The target is UPF0122 protein GX082_06655 from Eubacteriales, possibly a single domain of it. Its site is mostly helical, and the starting binder is a 68-residue minibinder.

Target sequence: MDMKEVVRIGLLMDLYENLLTERQRDIMHQYINEDFSLNEISELTGVTRQAAHDTVKKSIHRLERFEKALGLIKHNDELRQKLKNIKEKLNDAGVRIADKELDELISEI

Starting binder: MNEFARRIRRIDRDDPNYRRKIRLVAYDILQAGVSDRESIREIIAALEPHVGDANGRRIADYLRRLLA

Computed backbone of the complex, before any changes:
Amino acid sequence: MDMKEVVRIGLLMDLYENLLTERQRDIMHQYINEDFSLNEISELTGVTRQAAHDTVKKSIHRLERFEKALGLIKHNDELRQKLKNIKEKLNDAGVRIADKELDELISEI
Amino acid sequence: MNEFARRIRRIDRDDPNYRRKIRLVAYDILQAGVSDRESIREIIAALEPHVGDANGRRIADYLRRLLA
């Protein structure tokens, strides 16, 4: 799994993890947030490596289905881009007083 | 200083949203496609306090490979 995929899945978890089962959420936290291998997850949880792998695959599939239906990452990307464009236009006009607040919003959305 | 480096240096490790802020800056770095070697070095330096977080470590390692 490449770096872009891991970061994207983490963003999906930030938005949708409460829609996963508790087991799916726990295994996904270990895999994505703690960077545990499937073998380490198997040892920690007592499931087989294959069961941990299947849980991760199913969880990622569910997270992507939630995004397909709800589009919150897409919406937040568009909102961040609009905020960056507003900041650029203000800066081009010599206005810097809003920079801190715009940067904080961009860093959170 | 590079904008990403400045943003990273302001991330407080005690922030309730710490993991999310590291994830979002990593996402934005990847989307921007930073290639300037001085900028990459500045971002890596800013990430050093954050390599305890999995995404902080991942993005720092990615950027080091770009310098190689």

On the target, the site combines nonpolar Met3, Val7 and Leu11, a polar stretch from Asn33 to Asp35, charged Asp14, Asp77 and Arg80, and the chain's end at Ile109. The binder meets it with helices 2 and 4. All structures and outcomes here are computed, and none comes from an assay. Mutations are always in the binder, and each design is compared with the working design, the best so far.

Arg20 to Leu with Arg58 to His produces looser predicted binding. On helix 2, Leu20 gives up a salt bridge to target Asp14 and backbone hydrogen bonds to Glu108 and Ile109. On helix 4, His58 reduces a salt bridge with target Asp35 to a hydrogen bond and loses Val6 and Ile32. Either loss could matter, and the starting binder remains the working design.

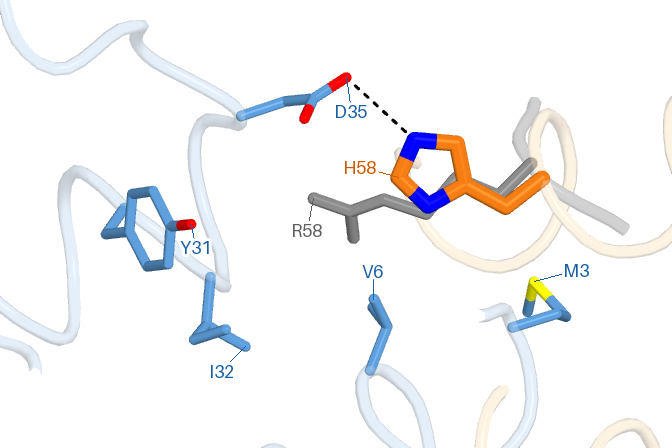
Arg58 to His near target Met3, Val6 and Asp35, with the old side chain gray, the new one orange and target residues blue. Dashes in these pictures mark polar contacts in a single prediction; the discussion ignores those that don't recur across predictions.

Introducing Arg23 to Ile and Arg58 to Ile lowers predicted affinity sharply. Ile23, on helix 2, still packs against target Gly10 and Leu11 but cannot reproduce the salt bridge to Asp14 or the hydrogen bond to Asn33. Ile58 retains only Met3. Hydrocarbon alone seems a poor substitute for arginine beside these acidic residues.

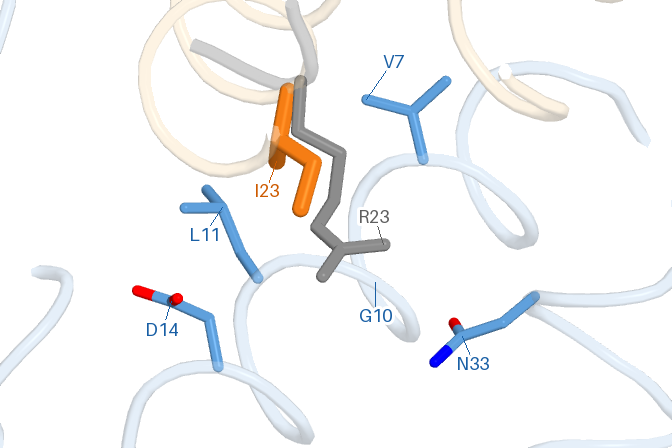
Arg23 to Ile near target Gly10, Leu11, Asp14 and Asn33.

For Leu24 to Ala with Tyr27 to Ala, we'd expect weaker binding than the working design's. Leu24 lies against target Leu11, Glu108 and Ile109, while Tyr27 covers Val7 and Leu11 and hydrogen-bonds to Asp77. The alanines hardly reach the target, probably leaving the middle of helix 2 underpacked.

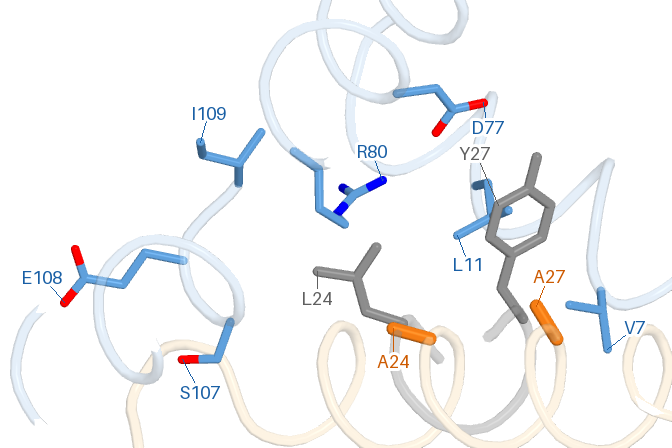
Leu24 to Ala and Tyr27 to Ala near target Val7, Leu11, Asp77 and Ile109.

After Arg19 to Glu and Ala54 to Tyr, predicted affinity is much lower. Reversing the charge at position 19, on helix 2, removes the contacts with target Asn33 and the salt bridge to Glu34. Tyr54, on helix 4, gains a hydrogen bond to target Asp35, but binder Arg23 loses Asn33. An acid is probably unwelcome facing Glu34, though the bulky tyrosine may contribute.

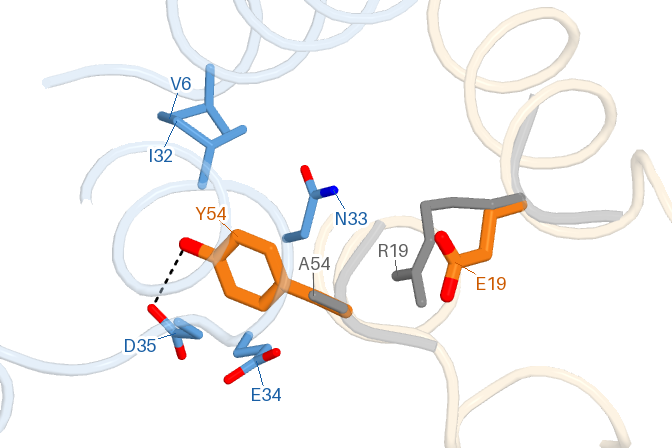
Arg19 to Glu and Ala54 to Tyr near target Asn33, Glu34 and Asp35.

The binder bearing Arg23 to Leu and Tyr27 to Val is predicted to stick far worse than the working design. Both new residues preserve some nonpolar packing around target Leu11, but the polar bonds to Asp14, Asn33 and Asp77 disappear. This surface appears to need polar partners as well as cover.

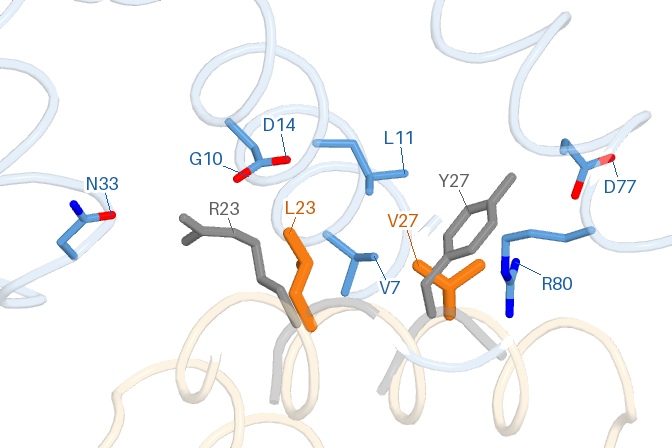
Arg23 to Leu and Tyr27 to Val near target Leu11, Asp14, Asn33 and Asp77.

Leu30 to Phe with Asn55 to Leu produces tighter predicted binding. Phe30, on helix 2, meets the same target residues as leucine: Met3, Lys4 and Val7. Leu55, on helix 4, only grazes the target, much like the asparagine, and binder Tyr62 now reaches Met3. The broader ring may cover this patch better, although the contacts do not separate the mutations. Both enter the working design.

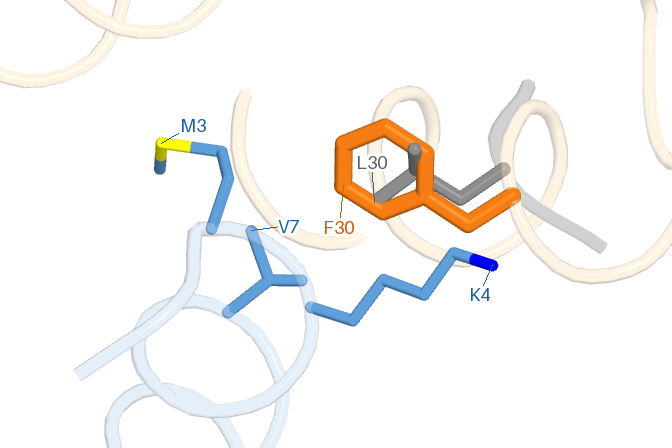
Leu30 to Phe near target Met3, Lys4 and Val7.

Introducing Arg20 to Pro and Tyr27 to His raises predicted affinity, and both are carried forward. His27 loses target Val7 but keeps the packing on Leu11 and the hydrogen bond to Asp77, so a smaller polar ring can serve here. Pro20 rests against target Asp14 without the arginine's polar bonds, and may steady the start of helix 2. Those bonds now look dispensable, which shifts suspicion in the first design toward His58.

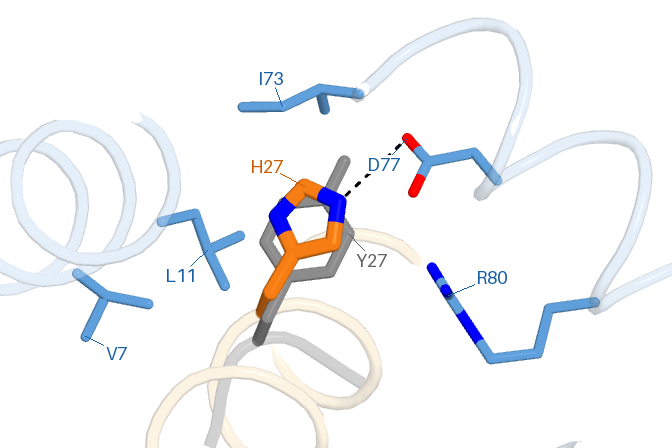
Tyr27 to His near target Val7, Leu11 and Asp77.

With Ala54 to Ile and Ile59 to Thr, we'd expect far weaker binding. In the working design these helix 4 residues pack against target Glu34 and Met3, respectively. The variant yields no reliable bound structure, so contacts cannot explain the result. Crowding at position 54 is one possibility, consistent with the tyrosine tried there.

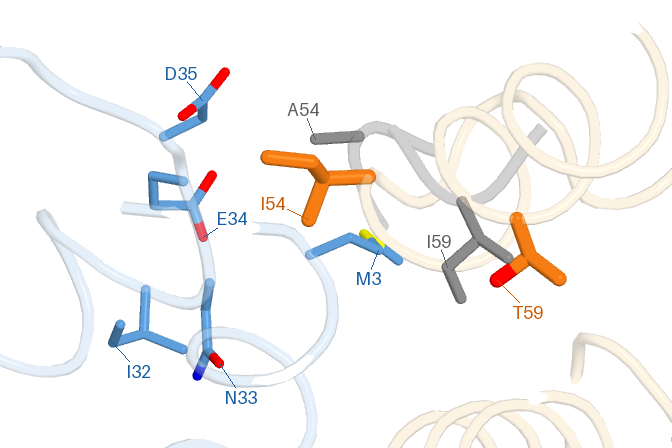
Ala54 to Ile and Ile59 to Thr near target Met3, Glu34 and Asp35.

After Lys21 to Val and Ile59 to His, predicted affinity is about the same. Position 21, on helix 2, only brushes target Ser107 with either side chain, and His59 takes over the packing on Met3. Both positions seem to allow some latitude, but the working design stays unchanged.

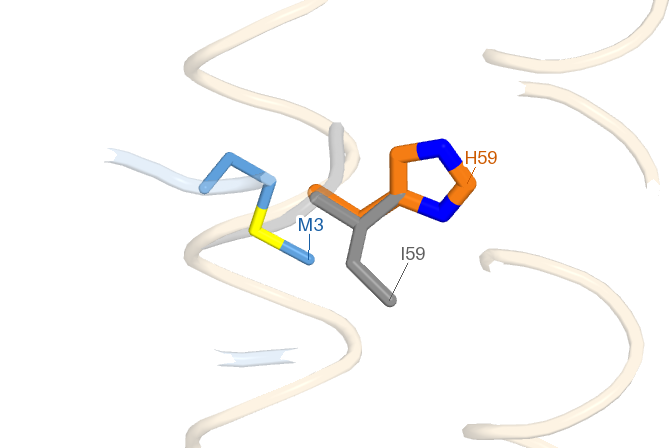
Ile59 to His near target Met3.

The binder bearing Lys21 to Met and Phe30 to Tyr is predicted to stick far worse. It cannot be placed on the target with confidence, leaving no new contacts to inspect. Since Lys21 has little contact, the likelier cause is the added hydroxyl at position 30, which may fit badly against target Met3, Lys4 and Val7.

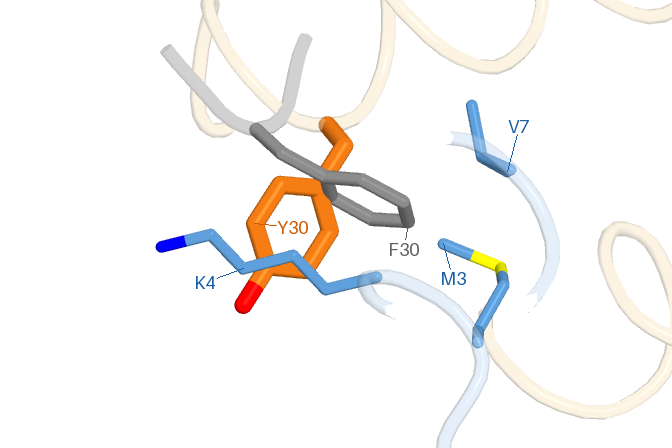
Phe30 to Tyr near target Met3, Lys4 and Val7.

Lys21 to Arg with Arg23 to Glu produces much looser predicted binding. Arg21 gains hydrogen bonds to target Ser107. Glu23, however, loses Leu11 and Asn33 and puts a negative charge beside target Asp14, while binder Arg19 loses its salt bridge to Glu34. Turning attraction into repulsion plausibly outweighs the gain.

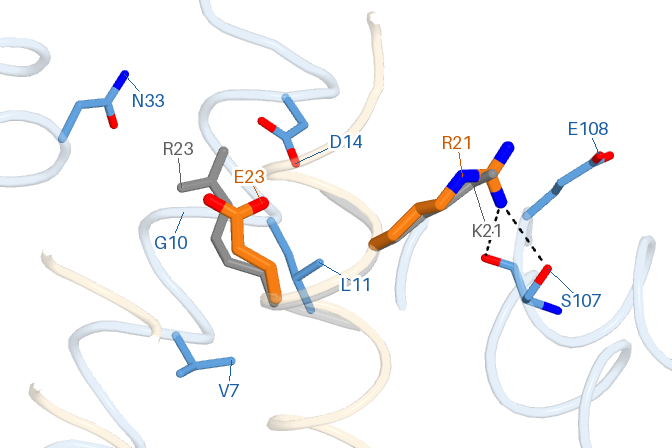
Lys21 to Arg and Arg23 to Glu near target Asp14, Asn33 and Ser107.

Introducing Leu24 to Ile and Phe30 to Asp lowers predicted affinity. Ile24 holds on to target Ser107, Glu108 and Ile109 but lets go of Arg80. Asp30 forms a salt bridge with target Lys4 while abandoning Met3 and Val7. An exposed charge pair probably cannot repay the lost nonpolar packing.

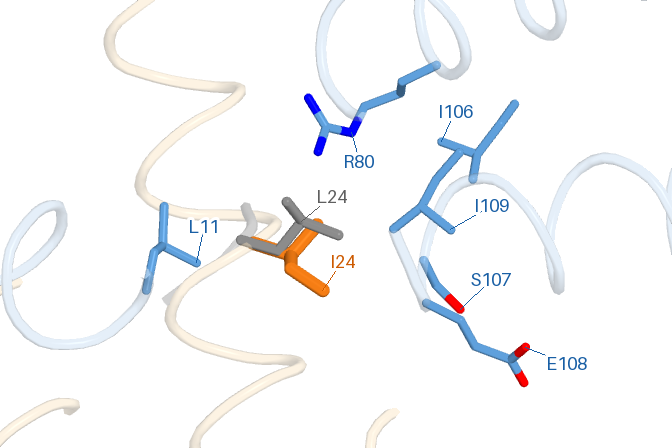
Leu24 to Ile near target Arg80, Ser107, Glu108 and Ile109.

For Arg19 to Asn with Lys21 to His, we'd expect much weaker binding. His21 stays as marginal as the lysine, whereas Asn19 loses both the packing on target Asn33 and the salt bridge to Glu34. That even a neutral replacement accompanies a large drop suggests arginine's reach and charge matter here.

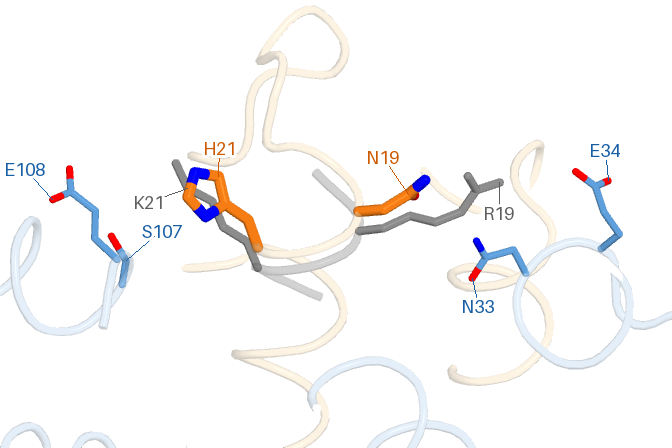
Arg19 to Asn and Lys21 to His near target Asn33, Glu34 and Ser107.

After Arg10 to Ala and Arg23 to Ala, predicted affinity is far lower, and no dependable complex emerges. Arg10, on helix 1, otherwise packs against target Asp103, and Arg23 engages Gly10, Leu11, Asp14 and Asn33. Given the other replacements at position 23, losing that arginine is the likelier cause.

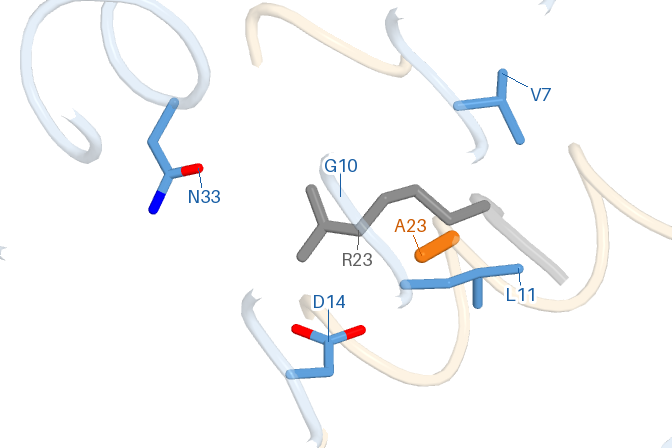
Arg23 to Ala near target Gly10, Leu11, Asp14 and Asn33.

The binder bearing Arg10 to Asn and Leu24 to Ile is predicted to stick better, and becomes the working design. Asn10 has no lasting target contact, but binder Arg6 now forms a salt bridge with target Asp103. Ile24 packs on target Arg80, Glu108 and Ile109. The source of the gain is unclear, but it suggests that Ala23 and Asp30 were the liabilities in the earlier designs changing positions 10 and 24.

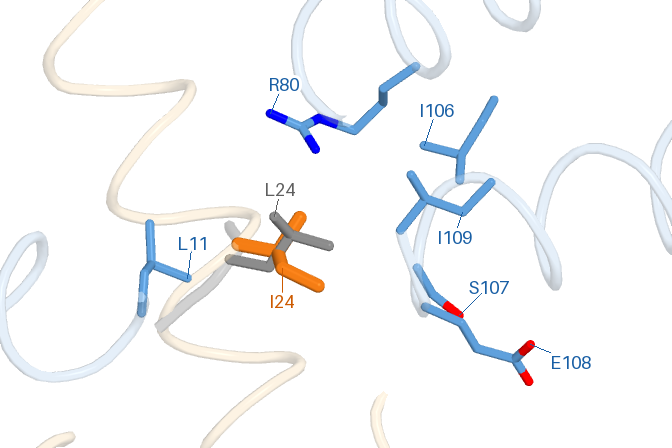
Leu24 to Ile beside target Arg80, Glu108 and Ile109.

Arg7 to Val with Phe30 to Ile produces looser predicted binding. Val7, on binder helix 1, removes a positive charge near target Arg80 and Lys84, which ought to help. Ile30 keeps the phenylalanine's partners, but binder Arg58 loses its packing on target Met3 and Asp35. The branched side chain may fit less well than a flat ring, though the contacts leave this unsettled.

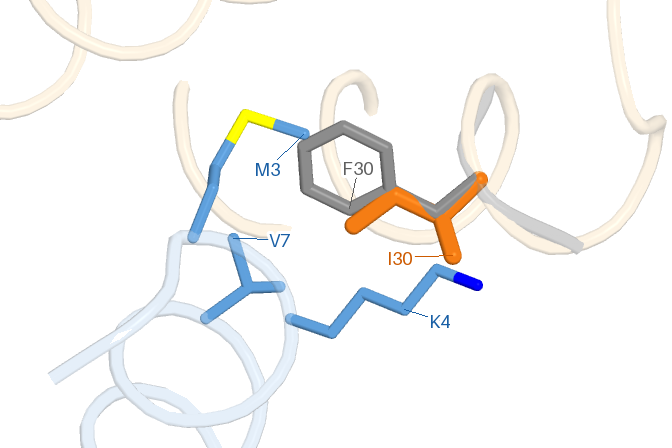
Phe30 to Ile near target Met3, Lys4 and Val7.

The best design overall carries Arg10 to Asn, Arg20 to Pro, Leu24 to Ile, Tyr27 to His, Leu30 to Phe and Asn55 to Leu. It has a confidently modelled interface and is predicted to bind far better than the starting binder.

Final binder: MNEFARRIRNIDRDDPNYRPKIRIVAHDIFQAGVSDRESIREIIAALEPHVGDALGRRIADYLRRLLA

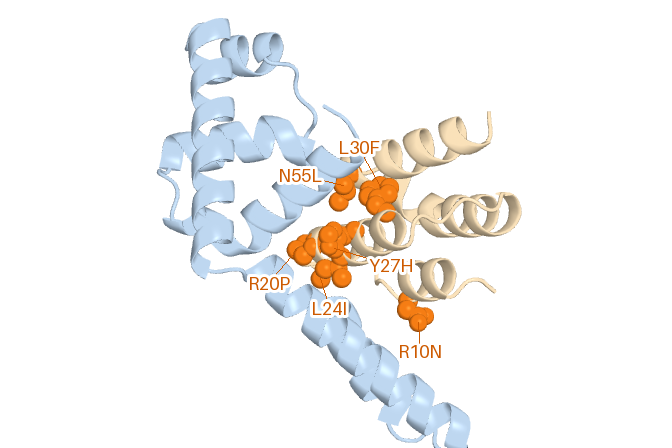
The whole final complex, with the target pale blue, the binder pale orange and side chains that differ from the start as orange spheres.

Although every mutation comes paired with another, the predictions consistently favor arginines facing the target's acids: binder Arg23 at Asp14 and Asn33, Arg19 at Glu34, and Arg58 at Asp35. Around them they favor a sizeable aliphatic residue at position 24 against target Glu108 and Ile109, a ring at 27 that covers Leu11 and hydrogen-bonds to Asp77, and phenylalanine at 30 over Met3, Lys4 and Val7. Proline suits position 20, and positions 21 and 59 tolerate some change. The predictions disfavor shortening, neutralizing or reversing those three arginines, trimming positions 24 and 27 to alanine, adding a charge or hydroxyl at 30, and enlarging Ala54.